Side-chain swaps in a nanobody against a Pseudomonas DUF2513 protein

A tryptophan sits on a helix of the DUF2513 domain-containing protein from Pseudomonas, surrounded by a mix of charged, polar and hydrophobic side chains. That surface is the target of the nanobody followed here. All structures and outcomes come from comparing computer predictions, and none is measured.

Target sequence: MFRDLKLVKRVLIWLEENSPLSGVRRDELREGLLVTVSDSASFDYQLDLLTGGGFVRREPSLAGSDCFKLTWSGHDLLDRLNKES

Starting nanobody: EVQLVESGGGLVQPGRSLTLSCAASGFSISYVTMGWYRQAPGKQRELVAAISRRRTNYADSVKGRFTISRDNAKNSIYLQMNSLRPEDTALYYCALLEVTGDRDGPYEVIYWGQGTQVTVSS

The binder uses all three of its binding loops, the CDRs. CDR1 lies against the target's Trp14, Glu28, Glu31 and Leu34, and CDR2 meets the stretch from Glu17 to Pro20. CDR3 reaches across the target's Lys9, Arg10, Ile13 and Glu16 to Leu78, Asp79 and Asn82. Residues are numbered sequentially along each chain, without an antibody scheme. Each design is built on the current lead, the best design so far, and compared with it.

The first design makes the swap Tyr31Arg in CDR1. The tyrosine rests on the target's Glu28 and Glu31, with a hydrogen bond to Glu28 and a backbone hydrogen bond to Trp14. The result is a predicted loss. No reliable pose emerges, so there are no new contacts to read. Although arginine looks like a natural partner for glutamates, it may be a poor substitute for the broad face of a ring.

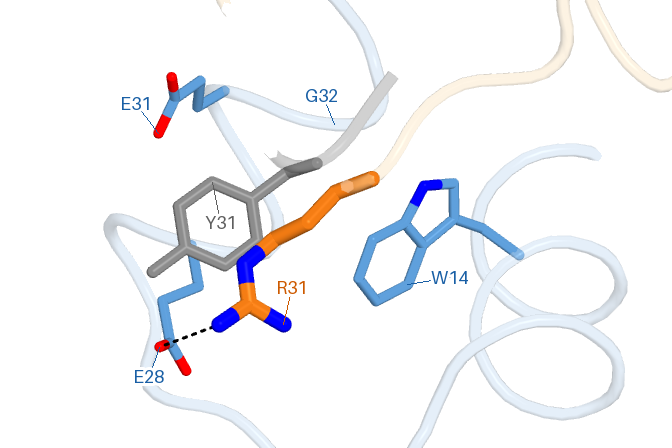
Tyr31Arg, with the old side chain in gray, the new one in orange and the target's Trp14, Glu28, Glu31 and Gly32 in blue. Only one of the repeated predictions is pictured each time, with dashes for its possible hydrogen bonds; only those that persist from model to model count as bonds in the text.

Tyr31His replaces the same tyrosine, which touches the target's Trp14, Glu28 and Glu31, with another aromatic residue. This design is predicted to bind worse, and the start remains the current lead. Its placement is again uncertain. Histidine's ring is smaller and more polar, and perhaps covers this patch less well.

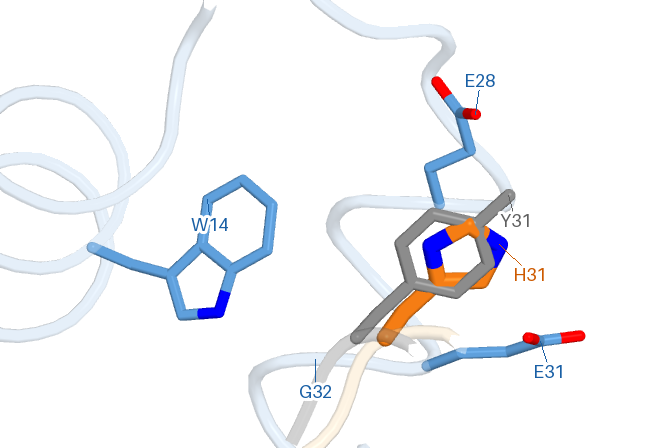
Tyr31His beside the target's Trp14, Glu28, Glu31 and Gly32.

In CDR2, Arg53Val changes a residue that lies against the target's Asn18 and shares a backbone hydrogen bond with it. The swap brings a predicted gain and is carried forward. Valine keeps both contacts. The binder's Tyr31 now packs against the target's Trp14 and its Val32 against Gly32, while contacts with the target's Ser19 and Leu33 fade. A backbone bond needs no long, charged side chain, and a compact one may let neighboring CDR1 settle closer.

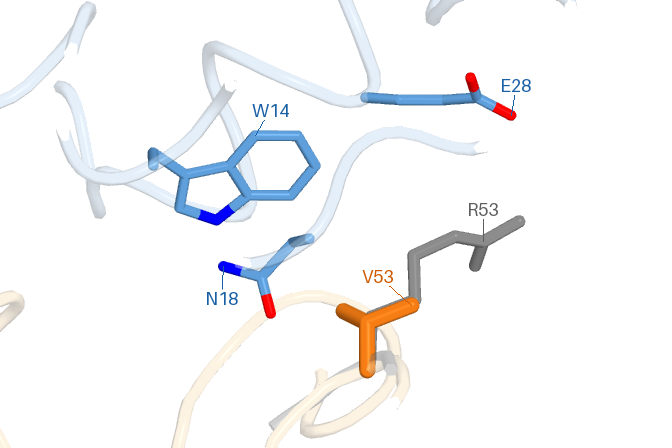
Arg53Val with the target's Trp14, Asn18 and Glu28.

Phe27Val shrinks a CDR1 residue that has no consistent contact with the target. Predicted binding is essentially unchanged, and the phenylalanine stays. Valine only grazes the target's Leu34, and the binder's Leu96 loses its packing there, apparently at little cost.

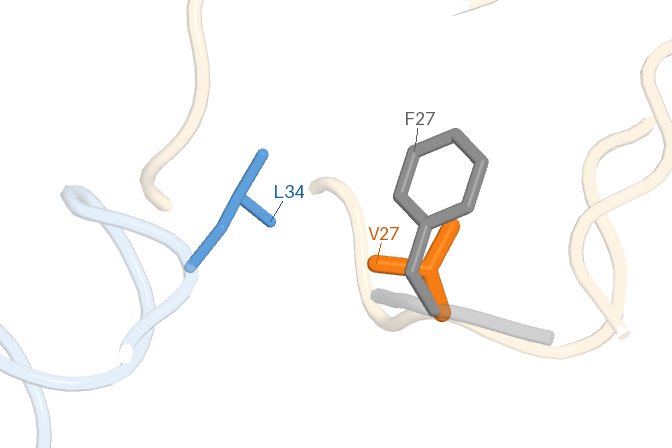
Phe27Val near the target's Leu34.

Arg55Ser removes a CDR2 arginine that leans on the target's Glu17 and forms a salt bridge with it. The prediction comes out level, so the current lead keeps its arginine. Serine hardly reaches Glu17. The bridge seems to contribute little, as is common where water competes for charged groups.

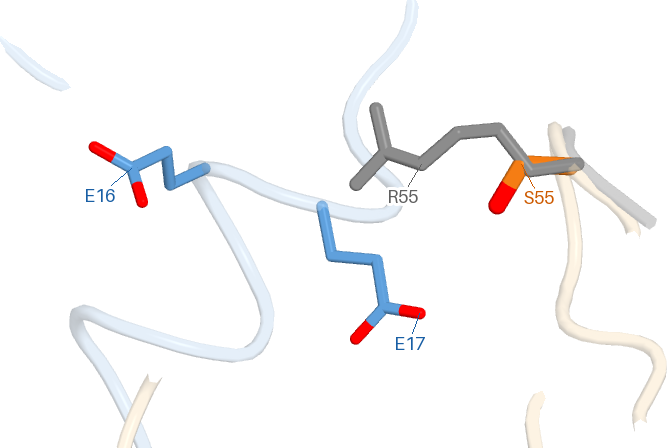
Arg55Ser near the target's Glu16 and Glu17.

Arg54Phe + Arg55Asp changes adjacent CDR2 residues, of which Arg54 rests on the target's Asn18 and Arg55 pairs with its Glu17. A large predicted loss follows, and neither swap is kept. The binder cannot be placed with confidence. Aspartate may be repelled by the target's Glu16 and Glu17, or phenylalanine may fit badly, but this design cannot separate the two effects.

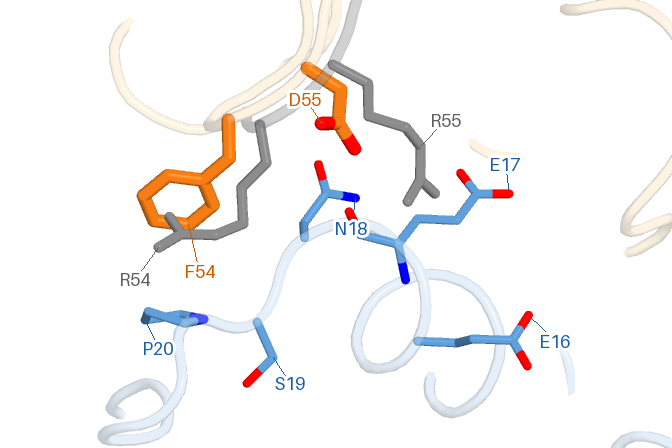
Arg54Phe + Arg55Asp along the target's Glu16, Glu17, Asn18, Ser19 and Pro20.

Tyr31Phe + Gly101Arg alters CDR1 and CDR3 together. Tyr31 lies on the target's Trp14, Glu28 and Glu31 and hydrogen-bonds to Glu28, while Gly101 makes a backbone hydrogen bond to the target's Lys9. The pair is predicted to bind far better and becomes the current lead. Phe31 gives up the bond to Glu28 but keeps the packing and the backbone bond to Trp14. Arg101 stretches over the target's Ile13 and Leu78 and takes over salt bridges to Glu16 and Asp79 from the binder's Arg103.

Elsewhere, the binder's Phe27 and Glu98 come to rest on the target's Leu34 and Arg10 respectively, and its Ser52 loses a hydrogen bond to Asn18. Extra positive charge near an acidic patch is a plausible benefit, though the pair alone does not show what each swap contributes.

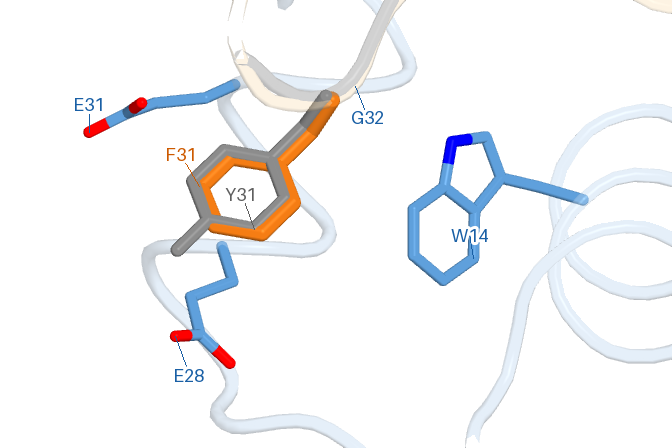
Tyr31Phe with the target's Trp14, Glu28, Glu31 and Gly32.

Arg101Tyr puts a neutral ring in place of the arginine that covers the target's Ile13 and Leu78 and pairs with Glu16 and Asp79. The predicted loss is large. Tyrosine lies instead against the target's Lys6 and Lys9, with a backbone hydrogen bond to Lys9. The binder's Arg103 recovers its bridge to Glu16, which apparently does not make up for the missing charge.

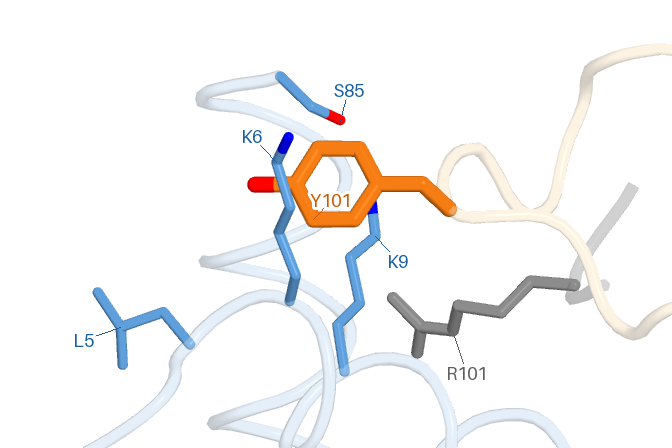
Arg101Tyr near the target's Leu5, Lys6, Lys9 and Ser85, with the old binder laid onto the new pose.

Arg101Gln offers a flexible, polar side chain where arginine bridges to the target's Glu16 and Asp79. This design is predicted to bind far worse. The binder shifts, glutamine only brushes the target's Lys9 and Ile13, and the binder's Phe27 and Glu98 lose their packing. An ability to form hydrogen bonds seems insufficient at this position.

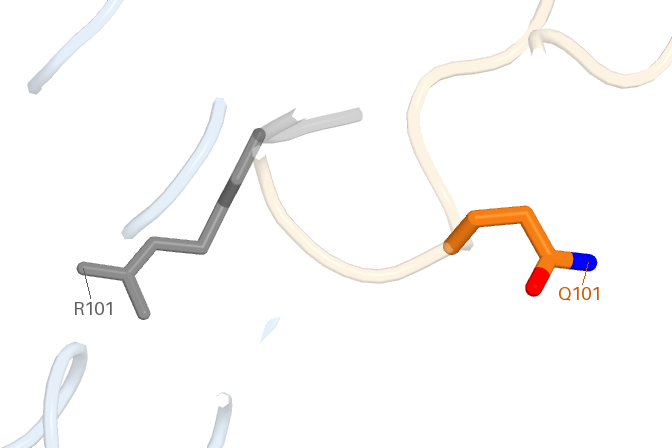
Arg101Gln, with the old binder laid onto the new pose.

Leu96Val shortens a CDR3 residue that sits against the target's Leu34. The prediction shows neither gain nor loss, and leucine is retained. Valine scarcely meets Leu34, while the binder's Ser52 picks up a hydrogen bond to the target's Glu17. Close packing from position 96 appears to be dispensable.

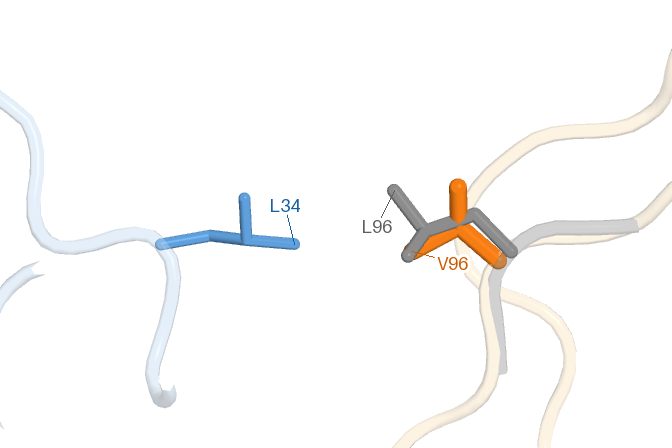
Leu96Val beside the target's Leu34.

Arg101Leu places a purely hydrophobic side chain where arginine touches the target's Ile13, Leu78, Glu16 and Asp79. It produces a large predicted loss. Leucine settles on the target's Lys6 and Arg10, with a backbone hydrogen bond to Lys9. The binder's Phe27 and Glu98 lose their packing, and its Arg55 loses the bridge to Glu17. Hydrophobic bulk is probably not the arginine's main contribution.

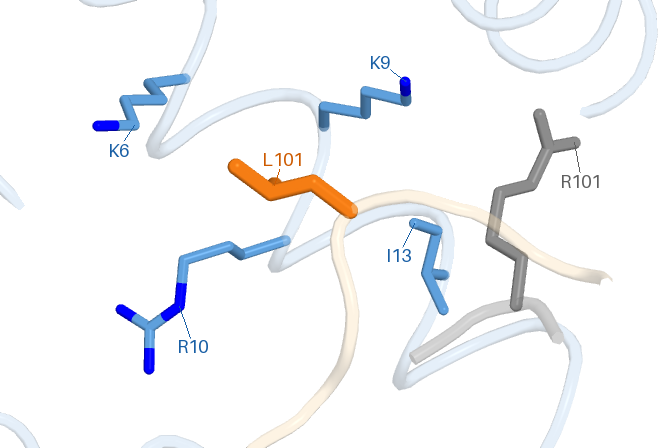
Arg101Leu among the target's Lys6, Lys9, Arg10 and Ile13, with the old binder superimposed on the new pose.

Arg101Lys exchanges that same arginine, with its bridges to the target's Glu16 and Asp79, for another basic residue. It is predicted to bind about as well, and the current lead stands. Lysine makes only glancing contact with the target's Lys9 and Ile13, while the binder's Thr100 engages Arg10 and Ile13 and its Val99 lets go of Ile13 and Trp14. Lysine holds level without a steady salt bridge, whereas tyrosine, glutamine and leucine all fall far behind. This suggests that positive charge matters more here than any particular pairing.

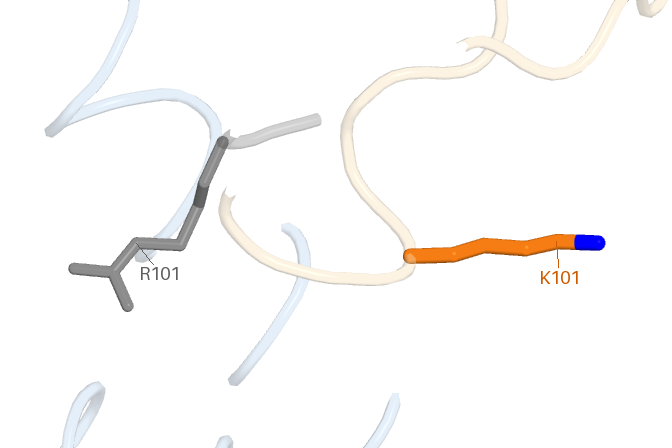
Arg101Lys, with the old binder superimposed on the new pose.

Back in CDR1, Phe31Thr substitutes a small, branched side chain for the ring lying on the target's Trp14, Glu28 and Glu31. The outcome is a large predicted loss. Threonine preserves the backbone hydrogen bond to Trp14 but none of the packing, and the binder's Val99 also comes away from Trp14. Together with the arginine and histidine designs, this points to a need for a broad, six-membered aromatic ring.

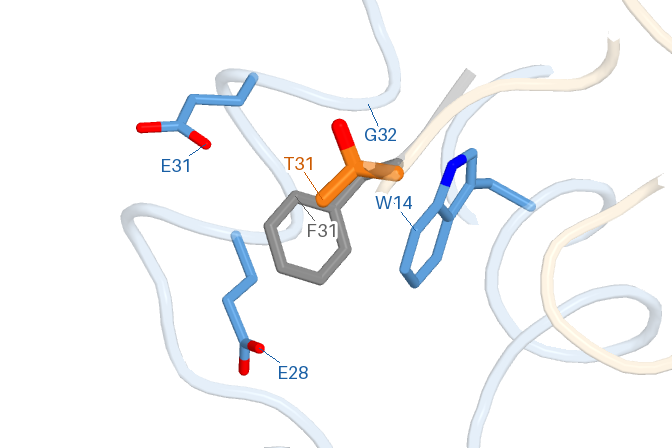
Phe31Thr with the target's Trp14, Glu28, Glu31 and Gly32.

Ser52Ile enlarges a CDR2 residue that only skims the target's Asn18 in the current lead. The design is predicted to bind worse, so serine stays. Isoleucine makes no closer contact, and the binder loses both Val53's backbone hydrogen bond to Asn18 and Arg54's packing there. The added bulk probably disturbs the loop, showing how a residue with little contact of its own can affect its neighbors.

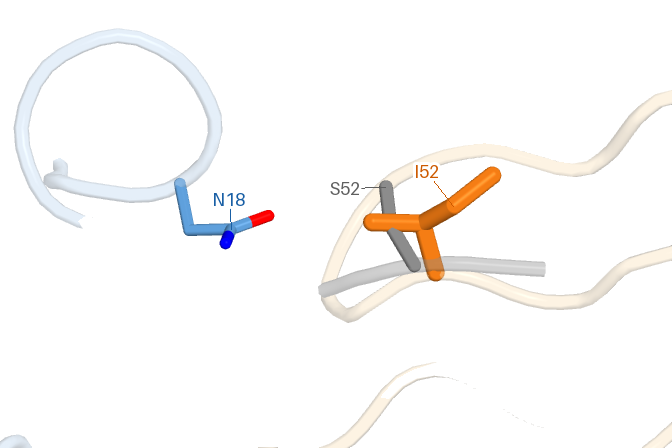
Ser52Ile next to the target's Asn18.

Val99Arg changes a CDR3 valine nestled against the target's Arg10, Ile13 and Trp14. It gives a predicted gain and becomes the current lead. The pose shifts, and the arginine itself merely grazes Ile13. The binder's Thr100 now rests on the target's Arg10, and its Asp102 hydrogen-bonds to Asn82. Its Arg101 trades the packing on Ile13 and the bridge to Glu16 for a backbone hydrogen bond to Lys9. The new side chain's contacts do not explain the gain, which may come from the rearranged loop.

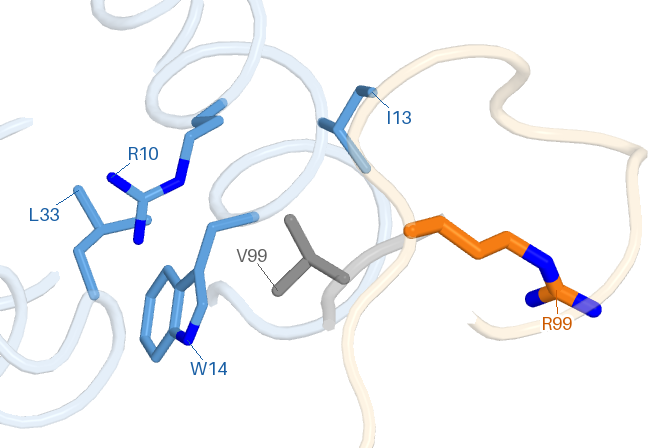
Val99Arg with the target's Arg10, Ile13, Trp14 and Leu33.

Arg99Pro puts a rigid residue in place of the arginine, which lightly touches the target's Ile13. The swap leads to a predicted loss and is dropped. The pose moves again, with proline in faint contact with the target's Ile13, Trp14 and Asn18. The binder's Arg101 returns to the target's Ile13, Glu16 and Leu78, but its bond to Lys9 disappears, as do the new contacts of the binder's Thr100 and Asp102. Like valine, proline seems not to support the loop arrangement seen with arginine.

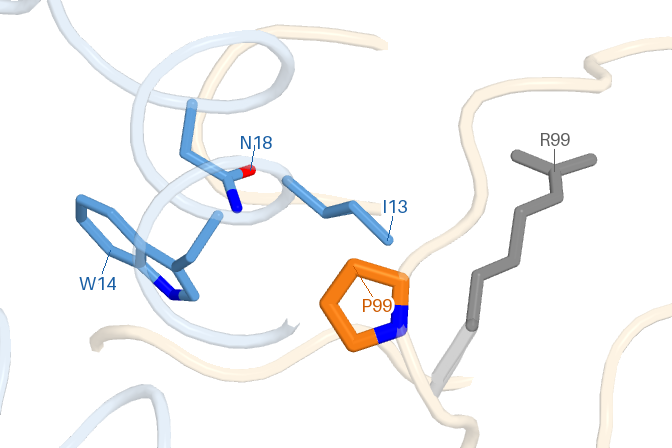
Arg99Pro near the target's Ile13, Trp14 and Asn18.

The best design overall carries Tyr31Phe + Arg53Val + Val99Arg + Gly101Arg. It is predicted to bind far better than the start, and its interface is modelled with confidence.

Final nanobody: EVQLVESGGGLVQPGRSLTLSCAASGFSISFVTMGWYRQAPGKQRELVAAISVRRTNYADSVKGRFTISRDNAKNSIYLQMNSLRPEDTALYYCALLERTRDRDGPYEVIYWGQGTQVTVSS

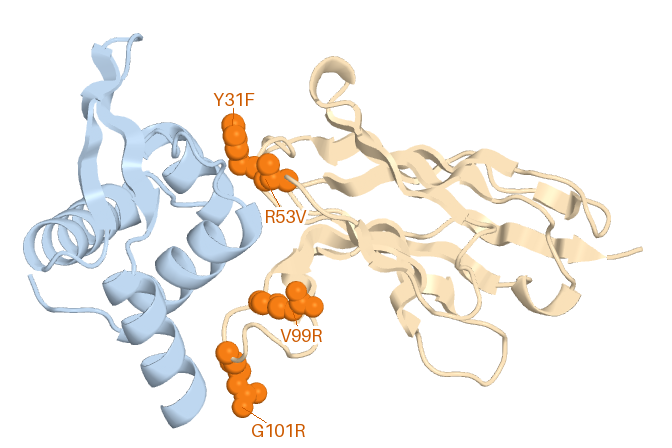
The whole final complex, with the target in pale blue, the binder in pale orange and the side chains that differ from the start as orange spheres.

Against this target, the predictions favor phenylalanine or tyrosine at binder position 31, lying on the target's Trp14, Glu28 and Glu31. In CDR2 they favor a small residue at 52 and a compact one at 53, with the backbone free to bond to the target's Asn18. In CDR3 they favor a positive charge at 101 and arginine over valine or proline at 99. The binder's Arg103, never itself swapped, supplies the final salt bridges to the target's Glu16 and Asp79 and lies across Ile13, Leu78 and Asn82. Binder positions 27, 55 and 96 each tolerate a smaller side chain.

The predictions weigh against arginine, histidine or threonine at binder position 31, isoleucine at 52, a neutral replacement at 101, proline at 99, and the combination of phenylalanine at 54 with aspartate at 55.